Sequence variants of a minibinder designed against a tyrosine phosphatase domain protein

The target was Tyrosine specific protein phosphatases domain-containing protein.

Target sequence: MKPVNTVTYIPLHVAESFYSPRNMICLLEKGRVPLYSARHLNYLRINVDDIEDYVDSSYDLFDHRHAQRIISFCEALGKDQHLFVHCEAGISRSAAVAKFLCDKMGFIHVPYNPSLFNFDGYNGHIYGVLCNAKAGKLYYDDRADGIFMGKVNQNFADIK

Starting binder sequence: GPRIDGDEFIYSLSEYKATIKQLSDALKKKKGYDDEEVKEVIKKRAPKEVKDDNGNIEMALNFQ

The two are predicted to dock like this:
């Protein structure tokens, strides 16, 4: 049977309720501290506001470094693992990450609520940055020197 | 939406059926799973019947 990783995105209060350690990604504003009921050992914290464009220096816009941390974390997760991704409301930031994992990293969505199956309301900026970071990584991994012109130029130009 | 009881997600029967159908369809379409492989993925979530305070049947899932 082929290995499969599954993902569920949830609100903060659901993430806080688990008594057993879970694989978890947390996307919250800097200074927002979850009150988890378990010590989650496979855990990634991303400080990020729910914004889609630069506002000012007090807001954390999702960027390529956040995306690479998520991608590396998920690549190291192992086979046949379940991952929880949460933000505050479980609608925008976490949905974008879960959608990306399903669309680009072969994860299967197990919805917390069946009405959330289609990731409606996902943060389009977070999703786009994740997709661009993944495409750049795949192009670099495929590089046999001298074959990356179109993909690299297109990806980097689209970022800026 | 589902209630949370510690490590378990408590679904109404209609929510459970919808969730299982969505999961099954995704596994078959994206991973080429057959019915037995889908059953193994569902089994890992330890589905069990539970009752609410009024005696109505619900389903608990554990996502480990």
């Amino acid at each position: 049977m082929k290995p499969v990783n599954t993902v569920t995105y949830i609100p903060l209060h659901v993430a806080e309720s688990f008594y057993s350690p879970r694989n978890m990604i947390c996307l919250l504003e800097k200074g927002r501290v979850p009150l988890y009921s378990a010590r989650h050992l496979n855990y990634l914290r991303i400080n990020v506001d729910d914004i889609e464009d630069y506002v000012d220096s007090s807001y954390d816009l999702f960027d390529h470094r956040h995306a690479q941390r998520i991608i590396s974390f998920c690549e190291a997760l192992g086979k046949d693992q379940h991952l929880f991704v949460h933000c505050e409301a479980g609608i925008s930031r976490s949905a974008a990450v879960a959608k990306f994992l399903c669309d680009k990293m072969g994860f299967i969505h197990v919805p917390y609520n069946p009405s959330l199956f289609n990731f409606d309301g996902y943060n389009g900026h977070i999703y786009g940055v994740l997709c661009n970071a993944k495409a750049g990584k795949l192009y670099y991994d495929d590089r046999a020197d001298g074959i990356f012109m179109g993909k690299v130029n297109q990806n980097f130009a689209d970022i800026k | 939406g589902p209630r949370i009881d510690g490590d378990e997600f408590i679904y109404s029967l209609s929510e459970y059926k919808a969730t299982i159908k969505q999961l099954s369809d995704a596994l078959k379409k994206k991973k080429g799973y057959d019915d037995e492989e889908v059953k193994e993925v569902i089994k890992k979530r330890a589905p069990k019947e539970v009752k609410d305070d009024n005696g109505n049947i619900e389903m608990a899932l554990n996502f480990q």

All structures and outcomes described here were computational predictions, and binding was never measured.

The first variant carried the binder mutations K31I/Y33I. Lys31, in the first helix, had rested against target Val4 and Ile108 and made hydrogen bonds to target Lys2 and Gly106. Tyr33, in the following loop, had covered target Met1 and Val4 and bonded to the Lys2 backbone. The result was a large predicted loss. Ile31 retained packing, but Ile33 left the target, and the hydrogen bonds of both positions disappeared, probably loosening the hold on the target's N-terminal segment.

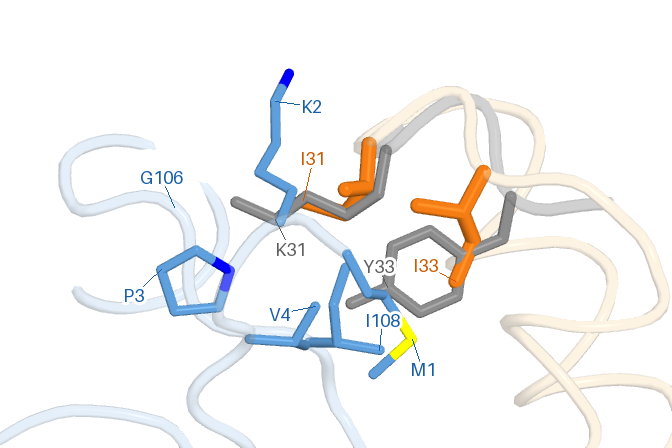
K31I/Y33I near target Met1, Lys2, Val4 and Ile108, with old side chains in gray, new ones in orange and target residues in blue. Only one of the repeated predictions is pictured each time, with dashes for its possible hydrogen bonds; the text follows the consensus of the predictions, so the two can differ.

G1S/F63Y altered both ends of the starting binder. Gly1 had only grazed target Asn113, whereas Phe63 had lain against target His82, Phe84 and Val110, with its backbone bonded to target Arg22. No appreciable change was predicted, and the starting design was kept. Both new residues reproduced the old contacts, suggesting that this patch had room for the added tyrosine hydroxyl.

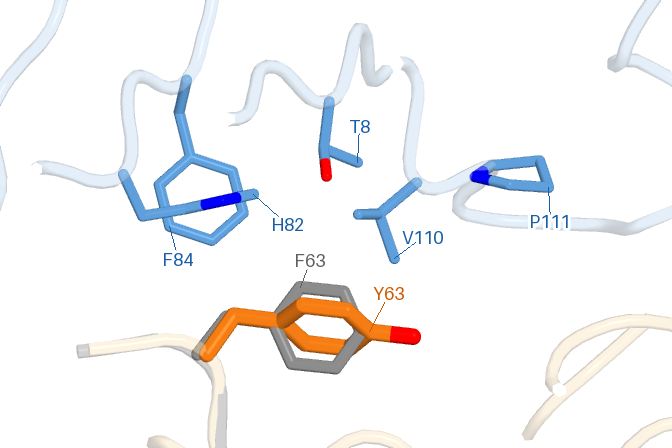
F63Y beside target His82, Phe84 and Val110.

G6Y/D7W changed the loop between the binder's first two strands. Gly6 had brushed target Ser17, Phe18 and Tyr19, while Asp7 had formed hydrogen bonds with target Tyr19 and Ser20 and a salt bridge with target Arg22. This pair was expected to hurt severely. The binder could no longer be placed reliably, so new contacts could not be assigned. Removing the carboxylate or crowding the turn with aromatic rings might have been responsible.

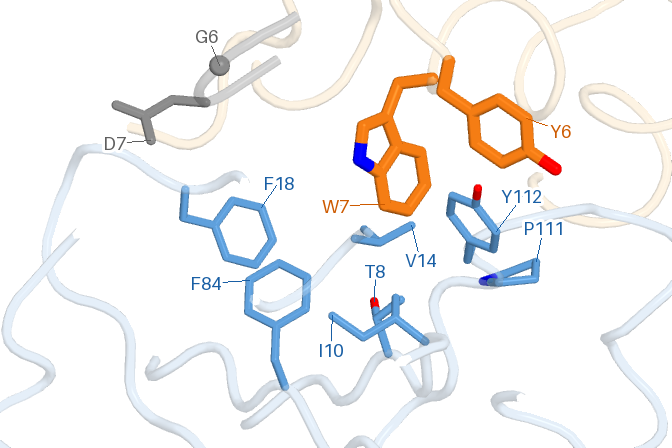
G6Y/D7W overlaid on the earlier design's pose, with target Val14, Phe18, Phe84 and Tyr112.

In L27N/E40R, the replaced leucine had contacted target Val4 and Ile108, and the glutamate, in the second helix, had touched target Met1. A loss was predicted. Arg40 added a salt bridge to target Asp80 and a hydrogen bond to target Lys2, but Asn27 made no lasting contact, and binder Lys31 let go of target Val4 and Gly106. The new polar bonds apparently did not compensate for the missing hydrophobic packing.

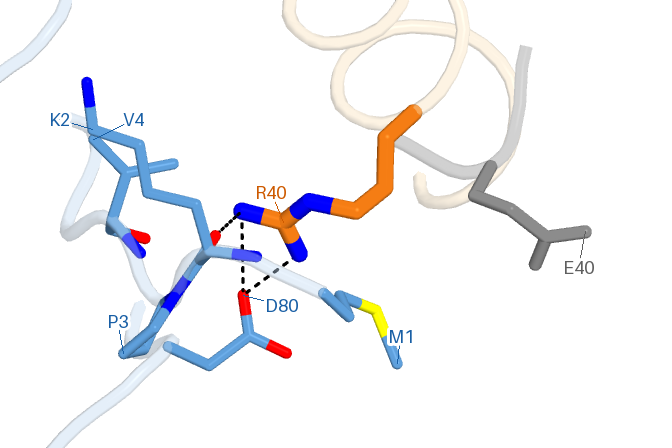
E40R with target Met1, Lys2 and Asp80.

T19I/Q22F lay in the binder's first helix. Thr19 had touched target Pro111, and Gln22 had sat against target Pro114 and Phe117, bonding to the Pro114 backbone. The variant gave a predicted gain and became the best design so far. Ile19 now met target Pro114 and Phe117, and Phe22 reached target His109, Pro111 and Phe117. Nonpolar side chains plausibly suited this surface of prolines and aromatic rings, although neither mutation could be credited alone.

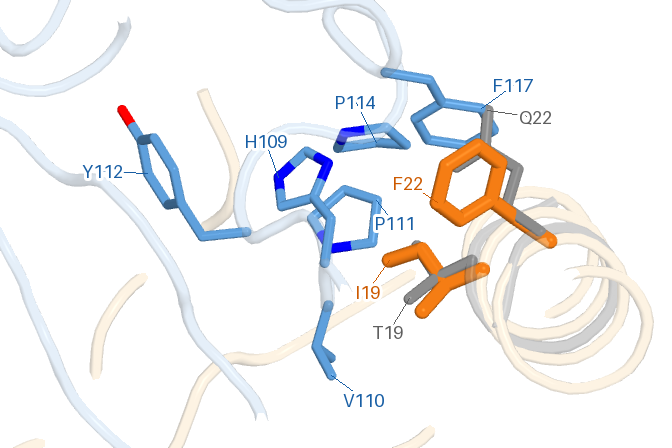
T19I/Q22F among target His109, Pro111, Pro114 and Phe117.

D7R/Q64D was made on that new background. Binder Asp7 had engaged target Tyr19, Ser20 and Arg22, while the terminal Gln64 had only skimmed target Arg22 and His82. The mutations were expected to hurt and were dropped. Arg7 made only a backbone hydrogen bond to target Arg22, and Asp64 took over the Ser20 bond and the salt bridge. An acid at the chain end seemed an inadequate substitute for one in the loop.

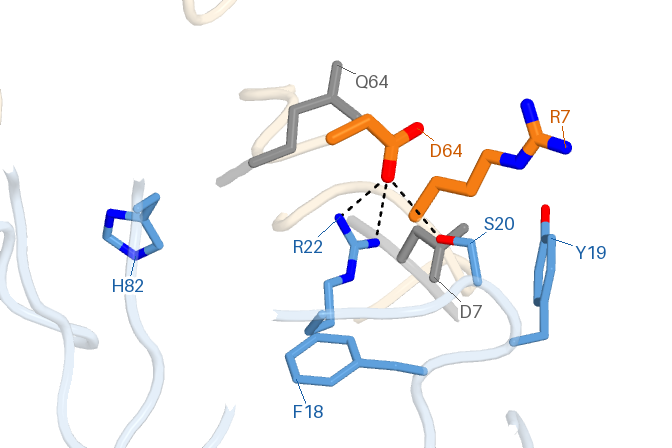
D7R/Q64D near target Tyr19, Ser20 and Arg22.

L27I/Y33V replaced binder Leu27, which had bridged target Val4 and Ile108, and Tyr33, which had lain along target Met1, Lys2 and Val4. The predicted loss was large. Ile27 reached only Ile108, Val33 had no stable partner, and binder Lys31 lost target Gly106 and Ile108. Side chains branched close to the backbone may have lacked the shape or reach needed here.

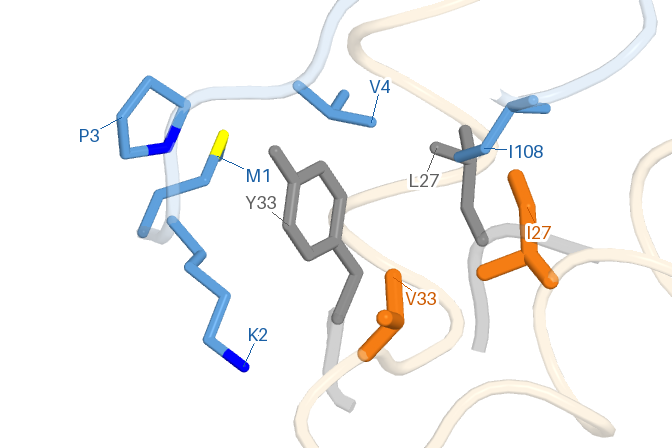
L27I/Y33V with target Met1, Lys2, Val4 and Ile108.

A18E/L23V modified the first helix, where Ala18 had touched target Phe117 and Leu23 had touched target Val110. Together they were expected to help, and both were carried forward. Glu18 lay against target Pro114, and Val23 maintained the Val110 contact. Some packing by binder Tyr11 and Ile19 was lost, so the contacts offered no clear explanation for the gain.

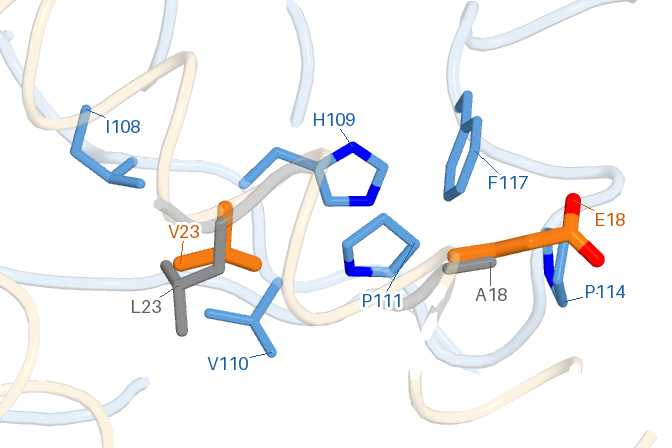
A18E/L23V beside target Val110, Pro114 and Phe117.

F22Q/Y33M removed two binder rings, that of Phe22 from target His109, Pro111 and Phe117 and that of Tyr33 from target Met1, Lys2 and Val4. The prediction was essentially unchanged, and neither mutation was retained. Gln22 recovered its hydrogen bond to target Pro114, while Met33 made only glancing contact. Tyr33 therefore appeared replaceable, hinting that the earlier losses involving it reflected branching or the accompanying mutations.

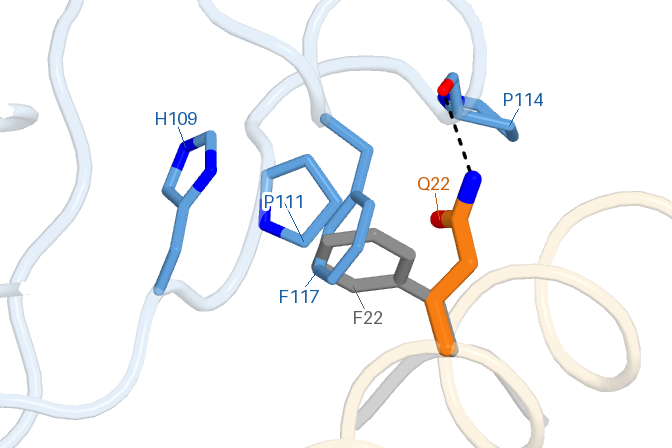
F22Q with target His109, Pro111, Pro114 and Phe117.

In P2L/L27V, the proline near the binder's N terminus had contacted target Tyr112, and Leu27 had contacted target Val4 and Ile108. A large loss was predicted. Leu2 kept Tyr112 and added target Asn113, but Val27 fell short of Val4. Losing Val4 was again a likely cause, although removal of the rigid proline could have contributed.

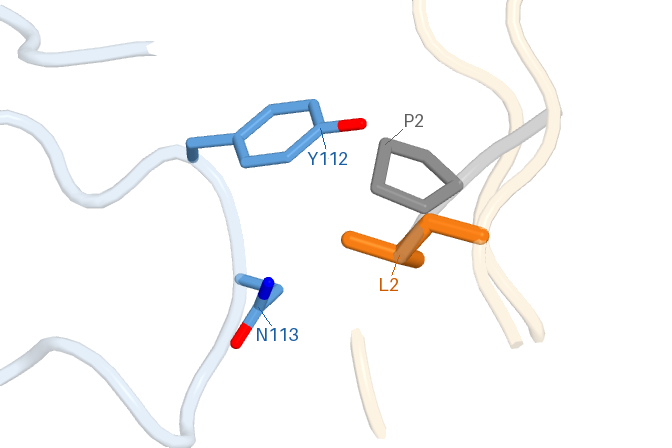
P2L next to target Tyr112 and Asn113.

Y11F/I19L changed binder Tyr11, a second-strand residue that had touched target Tyr112 and bonded to its backbone, and Ile19, which had rested on target Pro114. The combination was expected to hurt considerably. Phe11 preserved the packing but lacked the hydrogen bond, and Leu19 shifted to target Pro111. The missing hydroxyl was a plausible cause, but its effect was not separated from that shift.

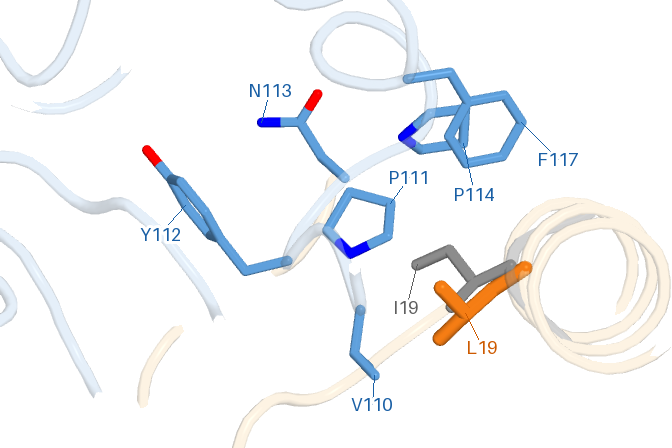
I19L near target Pro111, Tyr112 and Pro114.

R45F/V50L involved the binder's second helix and third strand. Arg45 had bonded to target Thr6 and leaned on target His82, whereas Val50 had no persistent target contact. This was a predicted gain, and the variant became the best design so far. Phe45 settled against target Val110, Leu50 stayed off the interface, and the backbone of binder Gly6 gained a hydrogen bond to target Ser17. Fuller burial of Val110 may have helped, as might an effect of Leu50 within the binder.

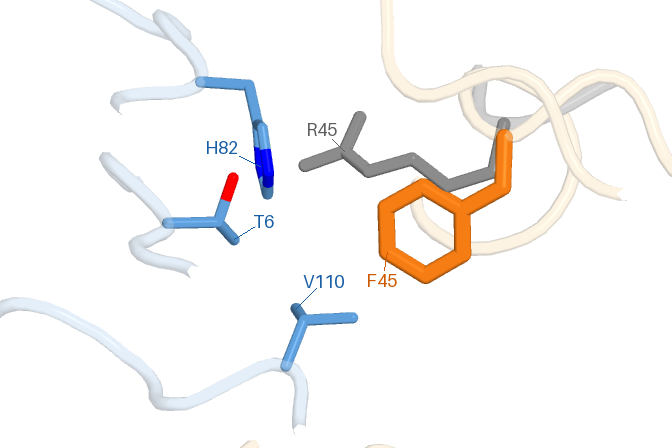
R45F with target Thr6, His82 and Val110.

F22L/L27F exchanged residue types along the first helix, where Phe22 had met target His109, Pro111 and Phe117 and Leu27 had met target Val4 and Ile108. Neither gain nor loss was evident in the prediction, and the pair was set aside. Leu22 contacted target Pro114 and Phe117, while Phe27 kept both partners and added target Thr6. Unlike the earlier replacements at position 27, phenylalanine still reached Val4, which probably explained its tolerance.

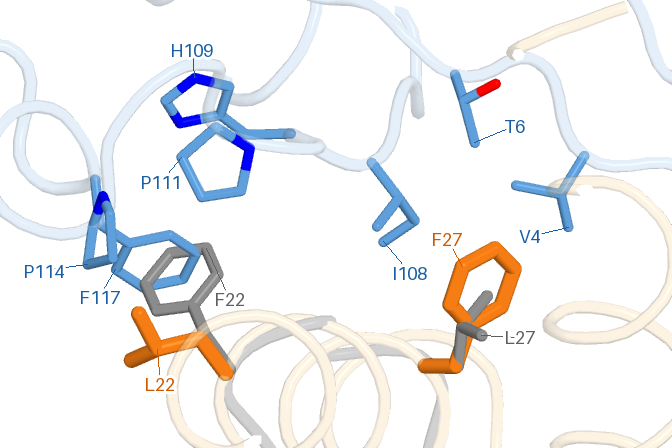
F22L/L27F among target Val4, Thr6, Ile108, Pro114 and Phe117.

F22W/K31V enlarged the binder ring facing target His109, Pro111 and Phe117, and shortened Lys31, which had engaged target Lys2, Val4, Gly106 and Ile108. It was expected to make little difference and was not adopted. Trp22 retained Pro111 and Phe117, and Val31 touched only Ile108. The hydrogen bonds of Lys31 thus seemed dispensable in this background.

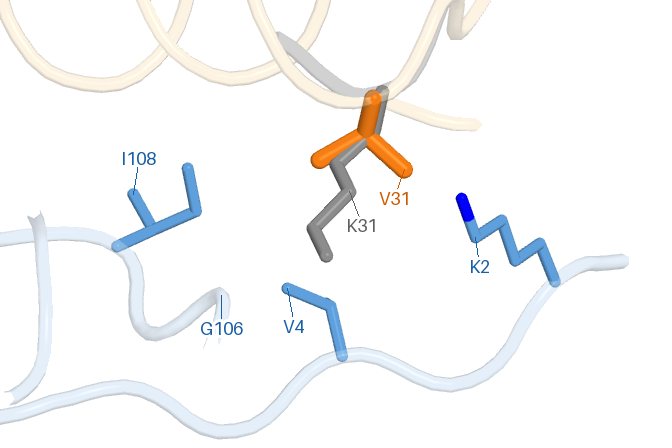
K31V beside target Lys2, Val4, Gly106 and Ile108.

F22Q/K30D again replaced Phe22 at that patch, together with binder Lys30, which had lain against target Ile108. The predicted effect was neutral, leaving the best design so far in place. Gln22 bonded to the backbone of target Pro114 and kept Phe117, while Asp30 scarcely reached Ile108. The hydrogen bond may have offset the lost ring, and the Lys30 contact appeared minor.

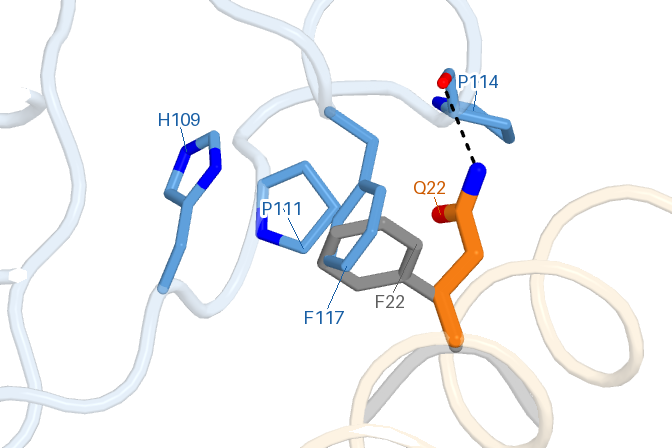
F22Q facing target His109, Pro111, Pro114 and Phe117.

G6D/K51P substituted binder Gly6, whose backbone had bonded to target Ser17, and Lys51, a third-strand residue without a regular target partner. Little change was predicted, and the mutations were not kept. Neither new residue held the target, and binder Asp7 and Phe63 lost their bonds to target Arg22. The contacts did not explain why this cost so little, unless those bonds were less important than they looked.

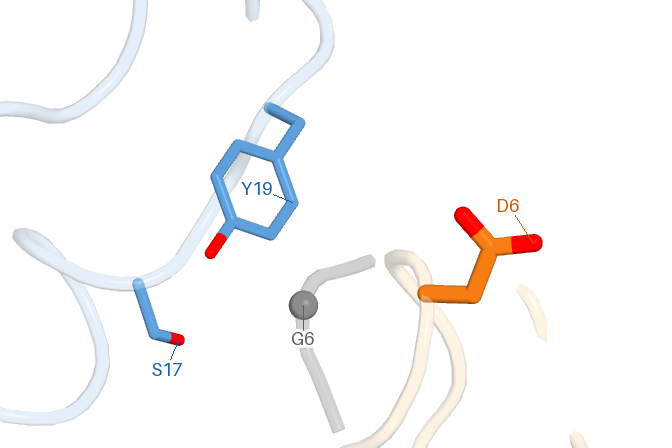
G6D near target Ser17 and Tyr19.

The best design overall combined A18E/T19I/Q22F/L23V/R45F/V50L. It showed a large predicted gain over the starting binder, with a confidently modelled interface.

Final binder sequence: GPRIDGDEFIYSLSEYKEIIKFVSDALKKKKGYDDEEVKEVIKKFAPKELKDDNGNIEMALNFQ

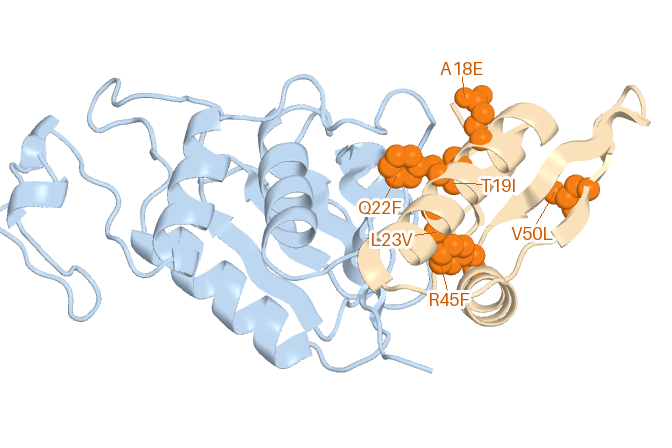
The final complex, with the target in pale blue, the binder in pale orange and side chains that differ from the start as orange spheres.

The predictions favored a binder that covered the target's stretch from Ile108 to Phe117 with mostly nonpolar side chains. Binder Ile19 and Glu18 lay on target Pro114, and binder Val23, Phe45 and Phe63 surrounded target Val110, with tyrosine also tolerated at position 63. Binder position 27 appeared to need a hydrophobic residue able to reach both target Val4 and Ile108, such as leucine or phenylalanine. Position 22 was permissive, accepting phenylalanine, leucine, tryptophan or glutamine. Binder Ile4 and Phe9 covered target Val14 and Tyr112 but were never varied.

Among polar groups, the predictions favored keeping binder Asp7 against target Tyr19 and Ser20, and the binder Tyr11 hydroxyl against the backbone of target Tyr112. They disfavored variants with tryptophan or arginine at binder position 7, asparagine, isoleucine or valine at 27, or isoleucine or valine at 33, where tyrosine or methionine served, as well as the Y11F/I19L pair. Because every variant carried two mutations, these preferences for individual positions remained inferences.